The target is the epsilon chain of ATP synthase from a Rickettsiales bacterium, a small subunit of the enzyme that makes ATP.

Target sequence: MITEIVSPSKIIFSENIDFIILPGEEGDLGIFDKHTPTITNLRIGLIYIYKDSSLFKLFLISKGVCEITEEKCTILTEEAEDTNDIKIEVMKKLLSENKKNKIVEQKIKALENKYYS

The binder is an antibody Fv, numbered sequentially along each chain rather than by an antibody scheme.

Starting design: VH: DVQLQESGPSLVKPSQTLSLTCSVTGDSISKSVNSWIRKFPGNRLEYMGFVKYDGKIYYNPSLKSRISITRDTSKNQYYLDLNSVTTEDTATYYCANSGGLYWGQGTLVTVSA VL: DIVLTQSPATLSVTPGNSVSLSCRASQSIHMFLHWYQQKSHESPRLLIKYAMAPASGIPSRFSGSGSGTDFTLSINSVETEDFGMYFCQQSFIDSRTFGGGTKLEIK

Co-folded model of the target and the binder:
Amino acid sequence: MITEIVSPSKIIFSENIDFIILPGEEGDLGIFDKHTPTITNLRIGLIYIYKDSSLFKLFLISKGVCEITEEKCTILTEEAEDTNDIKIEVMKKLLSENKKNKIVEQKIKALENKYYS
Amino acid sequence: DVQLQESGPSLVKPSQTLSLTCSVTGDSISKSVNSWIRKFPGNRLEYMGFVKYDGKIYYNPSLKSRISITRDTSKNQYYLDLNSVTTEDTATYYCANSGGLYWGQGTLVTVSA
Amino acid sequence: DIVLTQSPATLSVTPGNSVSLSCRASQSIHMFLHWYQQKSHESPRLLIKYAMAPASGIPSRFSGSGSGTDFTLSINSVETEDFGMYFCQQSFIDSRTFGGGTKLEIK
Repeated sequence: MITEIVSPSKIIFSENIDFIILPGEEGDLGIFDKHTPTITNLRIGLIYIYKDSSLFKLFLISKGVCEITEEKCTILTEEAEDTNDIKIEVMKKLLSENKKNKIVEQKIKALENKYYS
Repeated sequence: DVQLQESGPSLVKPSQTLSLTCSVTGDSISKSVNSWIRKFPGNRLEYMGFVKYDGKIYYNPSLKSRISITRDTSKNQYYLDLNSVTTEDTATYYCANSGGLYWGQGTLVTVSA
Repeated sequence: DIVLTQSPATLSVTPGNSVSLSCRASQSIHMFLHWYQQKSHESPRLLIKYAMAPASGIPSRFSGSGSGTDFTLSINSVETEDFGMYFCQQSFIDSRTFGGGTKLEIK
């Protein structure tokens, strides 16, 4: 299944992968090949990308939309970051400087609630 | 087309180290998860461990004190060392990759005095 | 460790009939369950990935279903080449495990 993560400025990820878990607004969604075409809304959360039965990439996204076709999954989001590039301590410091920042708080919560491996 | 082949001794004495090599052709081992699995007499399969794309290695906890998995990406090979073997380690040993899509033919290793 | 319990241990079937093989996990593994076939003197063959996704080149008579703790491999209209061992395997945690297997044999 070809999977792309796209922001307004660039393609952040584009690879053929086995399985993906998306942060759907109504709950986590597992997607693999031959899925019925659909469009779904995504919450702030983690995208789990699997290859070879193993976690390959983990992205933190802002809210977005996923368009799923028979052979392609396209994720449209304003921001997507590889969690390997995220320093959670920096984000916690930003939150301590503005405790009302709901977006940063939700991002930290998503990172701390990493569930799948 | 990806091909895997196990090589090493077919007979090992108790207390010695069992050492196996998986030779891979058709793609780079750095692009896949590379695994060792064994099949005991009686058709029981055991996942022994694997090495991920980034070099991280995972071992079956029942083997963790005795097992070592390493790789050499320049030779496109990865390796199994199992220390202090007993007759209970007699099994057919397989290397596999790509989430179990490709397997070697398997090699029977007998542990006997 | 996550224990996978397969049932029945042996399943006898006449070619042309359909069968279902069961795999139960000791805890939820979501969709991280895979099915393998192994015939005598052959290496395992991946049939189904992530509970429901057929591996490349697998005949359409093989299908998988289930999530959480209960999983089923279905074979519609069993063919003579289908006899052999069937194993489930979980990848939810890095300590991967196999089920004990189901032997599919001719009735």

The site combines the target's strand residues D18, F19, G30, Y50, K51 and S54 to F56 with its loop residues F32, D52, S53 and Y115 to S117. Initially the heavy chain meets target K51, D52 and F56, while the light chain covers the region around F19 and reaches the C-terminal tail. All structures and effects on binding here are computational predictions, not measurements.

The first trial combines heavy-chain K to Q at position 52 with light-chain F to Y at position 32 and R to N at position 96. Predicted affinity falls sharply relative to the starting design. Originally, heavy-chain K52 grazes target S54 and L55, light-chain F32 rests against target F19, I21 and Y50, and light-chain R96 hydrogen-bonds to the target's S53 backbone. The variant cannot be placed reliably, so the responsible mutation is unknown.

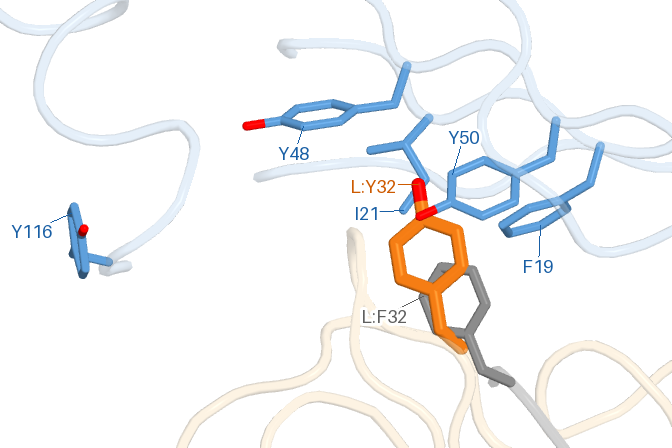
Light-chain F to Y at position 32 near target F19, I21 and Y50, with the old side chain gray, the new one orange and target residues blue. These views use one predicted model apiece and draw its polar contacts as dashes; a bond that most other predictions lack is treated as absent in the text.

Heavy-chain Y to F at position 53 yields a binder predicted to be tighter, and it becomes the running best. This CDR-H2 residue gives up its hydrogen bond to the target's K51 backbone, but the ring stays against K51 and F56 and adds D52 and S54. Broader packing may outweigh the lost bond.

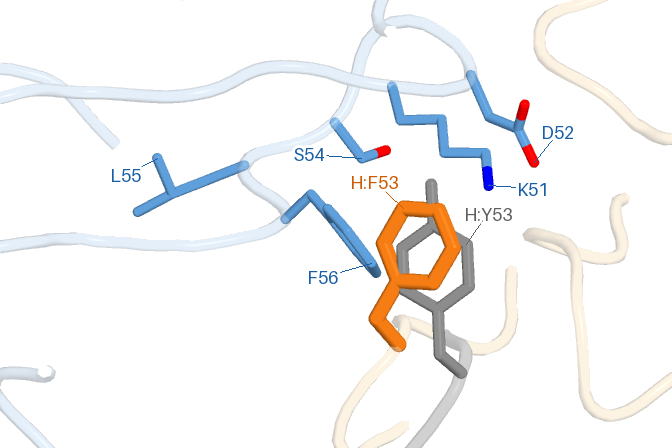
Heavy-chain Y to F at position 53, with target K51, D52, S54 and F56.

With heavy-chain F to S at the same position, the computed outcome is strongly negative, and no dependable pose emerges. Serine is too small to cover the target surface from K51 to F56, which suggests that the ring helps anchor the heavy chain.

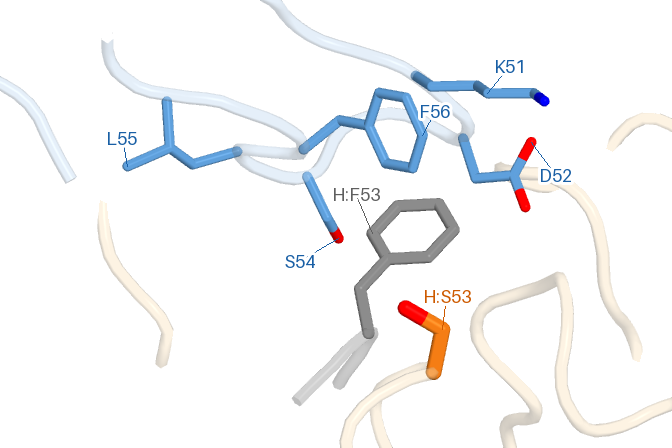
Heavy-chain F to S at position 53, laid onto the earlier design's pose, with target K51, D52 and F56.

Heavy-chain S to T at position 32, in CDR-H1, has a roughly neutral influence on predicted binding and is not kept. Both residues only brush target D52, so the extra methyl group apparently has little to do.

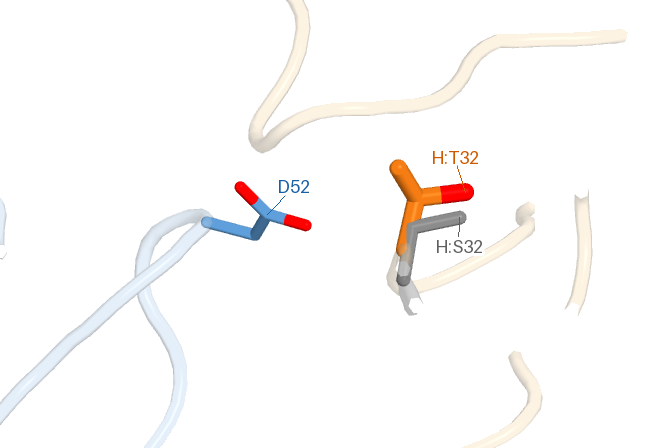
Heavy-chain S to T at position 32, with target D52.

The next trial joins heavy-chain K to R at position 31 and S to F at position 32 with light-chain Y to L at position 50. Together they weaken modelled binding. Light-chain Y50, in CDR-L2, lies against target D18 and F19 and hydrogen-bonds to the S53 backbone, whereas leucine retains only F19. The heavy-chain replacements make little or no contact. Target D52 gains hydrogen bonds from heavy-chain N97 and S98 but loses packing from V33. The missing tyrosine is a plausible cause, though this trial does not isolate it.

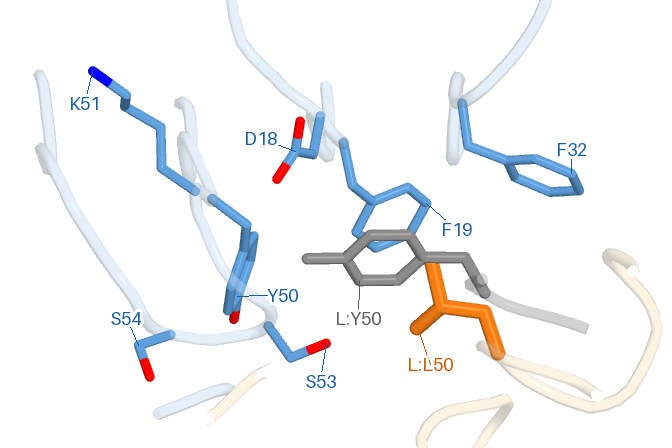
Light-chain Y to L at position 50, with target D18, F19 and S53.

For light-chain Y to R at position 50, predicted affinity drops steeply. Arginine hydrogen-bonds to target S53 but abandons D18 and F19, and the binder shifts. Some new light-chain contacts form, while heavy-chain V33 and F53 lose hold of target D52. A flexible, charged side chain seems a poor substitute for the flat ring.

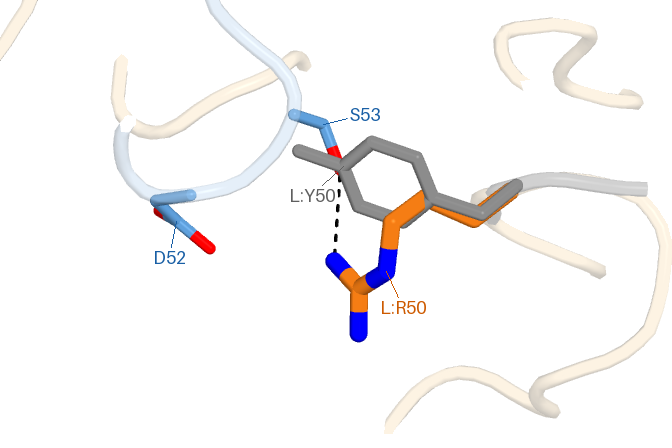
Light-chain Y to R at position 50, with the old binder laid onto the new pose beside target D52 and S53.

Heavy-chain S to G at position 98, with light-chain H to G at position 30 and I to N at position 93, gives a tighter predicted binder, and all three carry forward. Heavy-chain position 98 still just grazes target D52. Light-chain G30 surrenders the histidine's contacts with target Y115 and Y116, but N93 in CDR-L3, unlike the isoleucine, settles against Y116 and S117 and hydrogen-bonds to the S117 backbone. Light-chain F32 also reaches Y116. An amide suits the tail's polar groups, although the credit belongs to the combination.

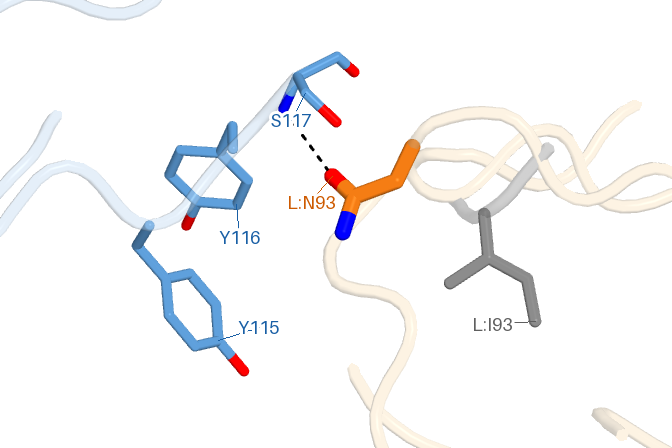
Light-chain I to N at position 93, with target Y115, Y116 and S117.

Next come heavy-chain F to Y at position 53 and light-chain F to L at position 32 and D to N at position 94. The computed outcome is positive, making this the running best. The restored tyrosine keeps the packing on target F56, leaves K51 and D52, and hydrogen-bonds to the L55 and F56 backbone. Light-chain L32 releases target I21 but holds F19, Y50 and Y116, while position 94 remains marginal beside S117. Bonds also form from heavy-chain K52 to target L55 and from light-chain S28 to target Y115, and light-chain H34 meets target S53. The hydroxyl that was dispensable earlier now has different partners, so its value may depend on its surroundings.

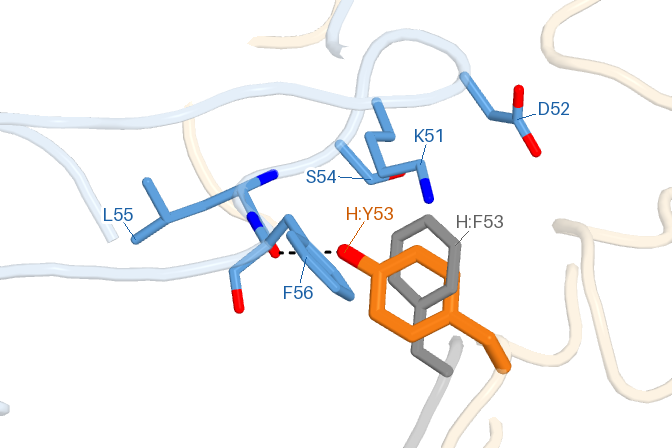
Heavy-chain F to Y at position 53, with target K51, L55 and F56.

Heavy-chain F to T at position 50 disfavors binding in the prediction. The phenylalanine only skims target S54, and threonine makes no lasting contact. Yet heavy-chain Y53 trades its bond to target L55 for one to D52, and light-chain N93 loses part of its hold on the tail as F92 gains a bond there. The ring may support neighboring loops more than it grips the target.

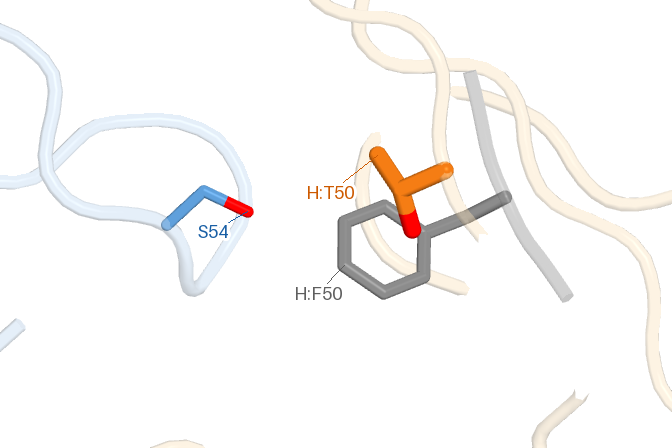
Heavy-chain F to T at position 50, with target S54.

Light-chain Y to R at position 50, tried on this newer background, greatly weakens predicted binding. By now the tyrosine packs against target D18, F19, Y50 and S53 and hydrogen-bonds to D18 and the S53 backbone. Arginine retains only the packing on D18 and F19, forming no salt bridge despite the nearby acid. Bonds to target L55 and Y115 disappear elsewhere.

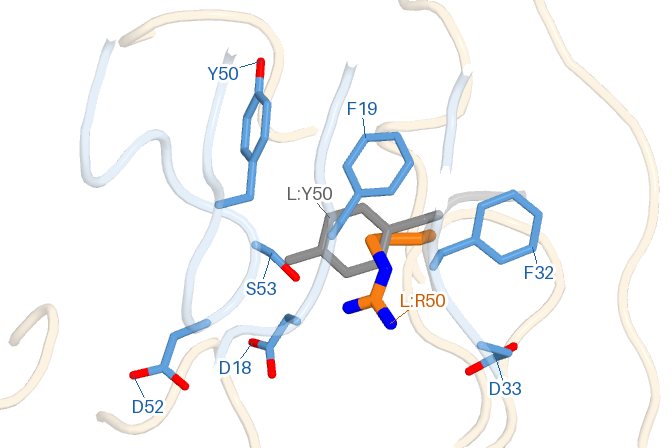
Light-chain Y to R at position 50, with target D18, F19, Y50 and S53.

For heavy-chain G to R at position 98 with light-chain M to A at position 52 and F to H at position 92, predicted affinity falls a long way. The arginine lies against target D52 without a salt bridge, and the alanine still meets target F32. Light-chain F92 covers target Y115 and Y116, whereas the smaller, more polar histidine scarcely reaches Y116. Light-chain L32 also leaves target F19. Poorer aromatic packing could contribute, but the mutations cannot be separated.

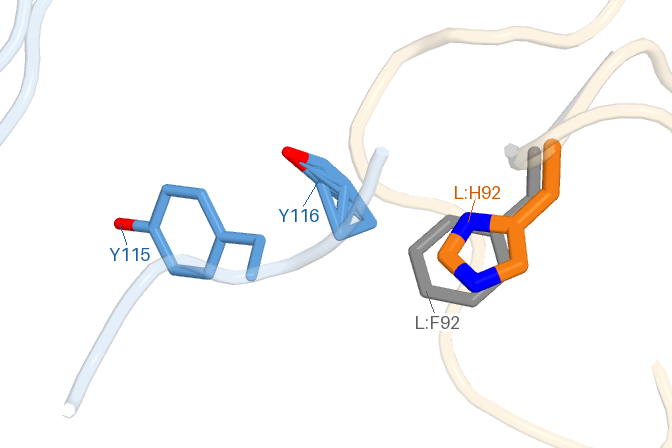
Light-chain F to H at position 92, with target Y115 and Y116.

Heavy-chain G to S at position 98, with light-chain L to F at position 32 and N to T at position 93, yields a much looser modelled binder. The serine stays peripheral to target D52. The phenylalanine regains target I21, but light-chain S28, H34 and Y50 each lose contact with a target partner. Threonine, shorter and branched, forfeits the asparagine's packing on target Y116 and its hydrogen bonds to S117.

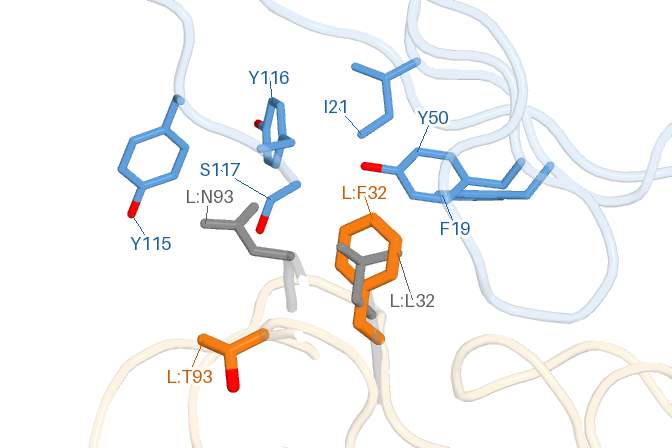
Light-chain L to F at position 32 and N to T at position 93, with target F19, I21, Y116 and S117.

Heavy-chain G to R at position 98, now with light-chain A to Q at position 53 and F to L at position 92, is computed to be strongly negative. Arginine again rests on target D52, and glutamine keeps the alanine's contact with target F32. Leucine holds target Y116 but misses Y115, while light-chain L32 and N93 slip off Y116. Both trials with this arginine also remove light-chain F92, so either change could be responsible.

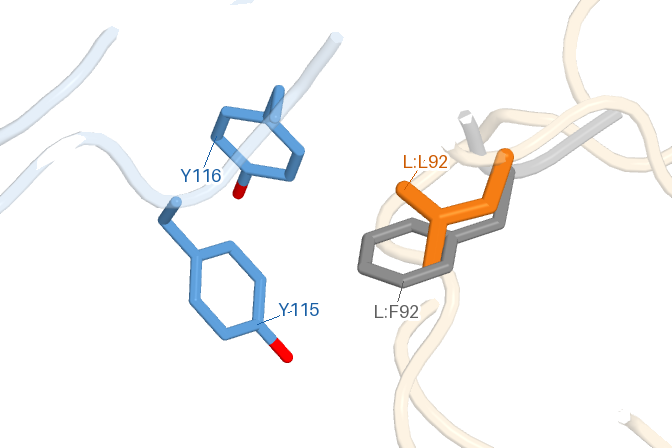
Light-chain F to L at position 92, with target Y115 and Y116.

Light-chain G to H at position 30, L to F at position 32 and N to T at position 93 together heavily disfavor predicted binding. Histidine recovers its contacts with target Y115 and Y116, and phenylalanine reaches I21, but threonine leaves the tail altogether. The same contacts from light-chain S28, H34 and Y50 vanish as before. Restoring the histidine does not rescue this pair.

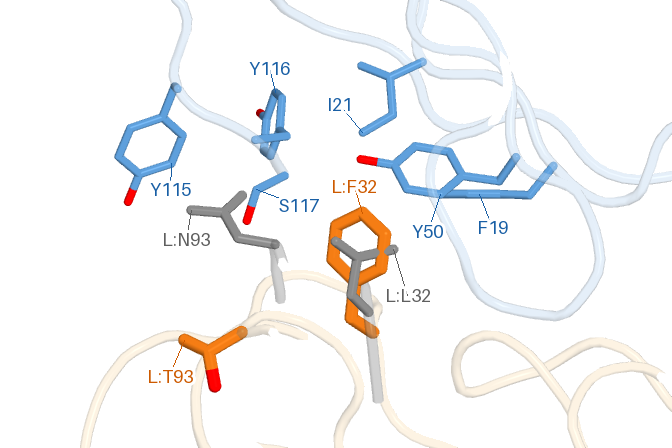
Light-chain L to F at position 32 and N to T at position 93, with target I21, Y115, Y116 and S117.

Heavy-chain G to S at position 98, on its own, leaves predicted binding about as it is and is not adopted. Either residue sits at the edge of target D52. This points to the light-chain pair as the source of the loss in the earlier trial containing this serine.

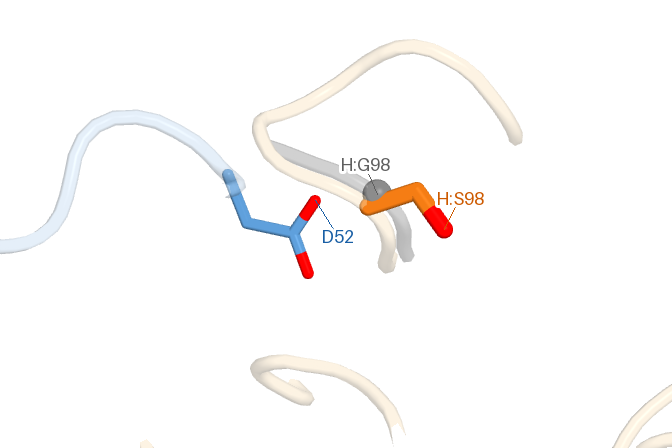
Heavy-chain G to S at position 98, with target D52.

For heavy-chain S to K at position 32 and V to H at position 33, with light-chain L to F at position 32, predicted affinity plunges. Lysine only brushes target D52. Histidine gains a hydrogen bond to target S54 but loses the one from the valine's backbone to D52. Phenylalanine again adds target I21 while light-chain S28 and H34 disengage. That recurring pattern suggests the larger ring disturbs this arrangement, although it is never tested alone.

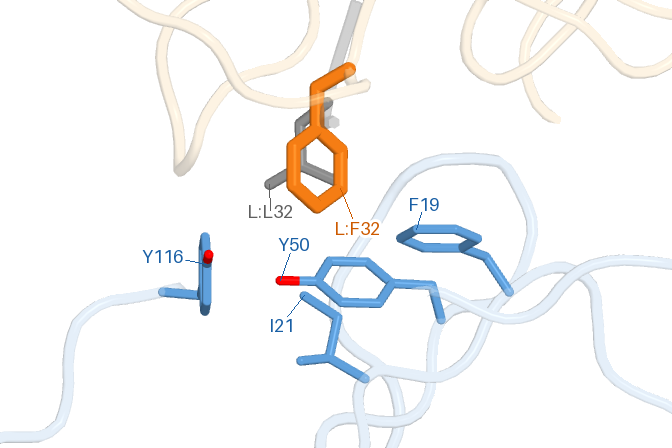
Light-chain L to F at position 32, with target F19, I21, Y50 and Y116.

Heavy-chain V to Y at position 33, with light-chain S to W at position 28 and P to H at position 54, produces a far looser binder in the prediction. Tyrosine leaves target D52 for S54, and heavy-chain K52 and Y53 lose their bonds to target L55. Tryptophan rests on target Y115 without the serine's backbone hydrogen bond, while light-chain position 54 stays clear of the target. Added bulk may be displacing well-placed backbone.

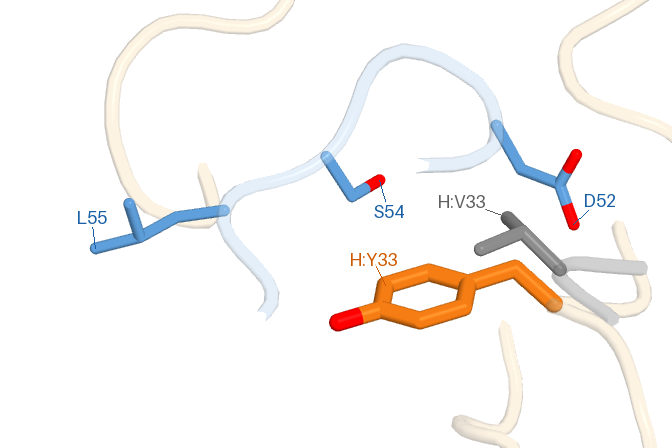
Heavy-chain V to Y at position 33, with target D52, S54 and L55.

With light-chain Y to N at position 50, the computed outcome is severely negative. Asparagine touches only target F19, losing the packing on D18, Y50 and S53 and the bonds to D18 and S53. Heavy-chain Y53 also moves its bond from target L55 to K51. Polarity without the ring's reach appears insufficient.

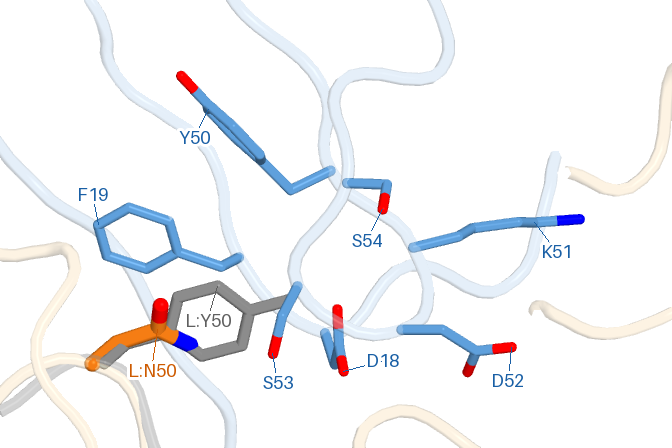
Light-chain Y to N at position 50, with target D18, F19, Y50 and S53.

The best design overall comes from the eighth trial. It has a confidently modelled interface and is predicted to bind far better than the start. It carries heavy-chain G98 and light-chain G30, L32, N93 and N94, with heavy-chain position 53 back at tyrosine.

Final design: VH: DVQLQESGPSLVKPSQTLSLTCSVTGDSISKSVNSWIRKFPGNRLEYMGFVKYDGKIYYNPSLKSRISITRDTSKNQYYLDLNSVTTEDTATYYCANGGGLYWGQGTLVTVSA VL: DIVLTQSPATLSVTPGNSVSLSCRASQSIGMLLHWYQQKSHESPRLLIKYAMAPASGIPSRFSGSGSGTDFTLSINSVETEDFGMYFCQQSFNNSRTFGGGTKLEIK

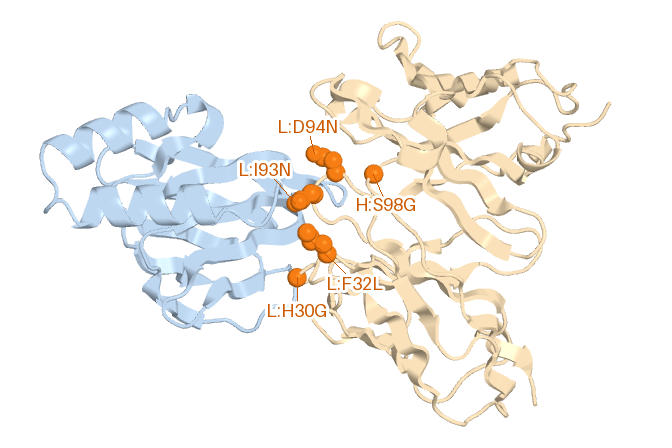
The final complex, with the target pale blue, the binder pale orange and side chains that differ from the start as orange spheres.

For this target, the predictions most clearly favor tyrosine at light-chain position 50, spanning target D18, F19, Y50 and S53, and an aromatic ring at heavy-chain position 53 against target F56. They disfavor arginine or asparagine at the former, serine at the latter, and replacing heavy-chain F50 with threonine.

On evidence from combined mutations, they also favor compact, hydrophobic side chains at heavy-chain position 33, beside target D52, and light-chain position 32, among target F19, Y50 and Y116. The target's tail appears best served by light-chain F92 against its tyrosines and N93 hydrogen-bonding to S117. Heavy-chain positions 32 and 98 tolerate small swaps, but every combination placing a large residue there, or at heavy-chain position 33, lowers predicted binding.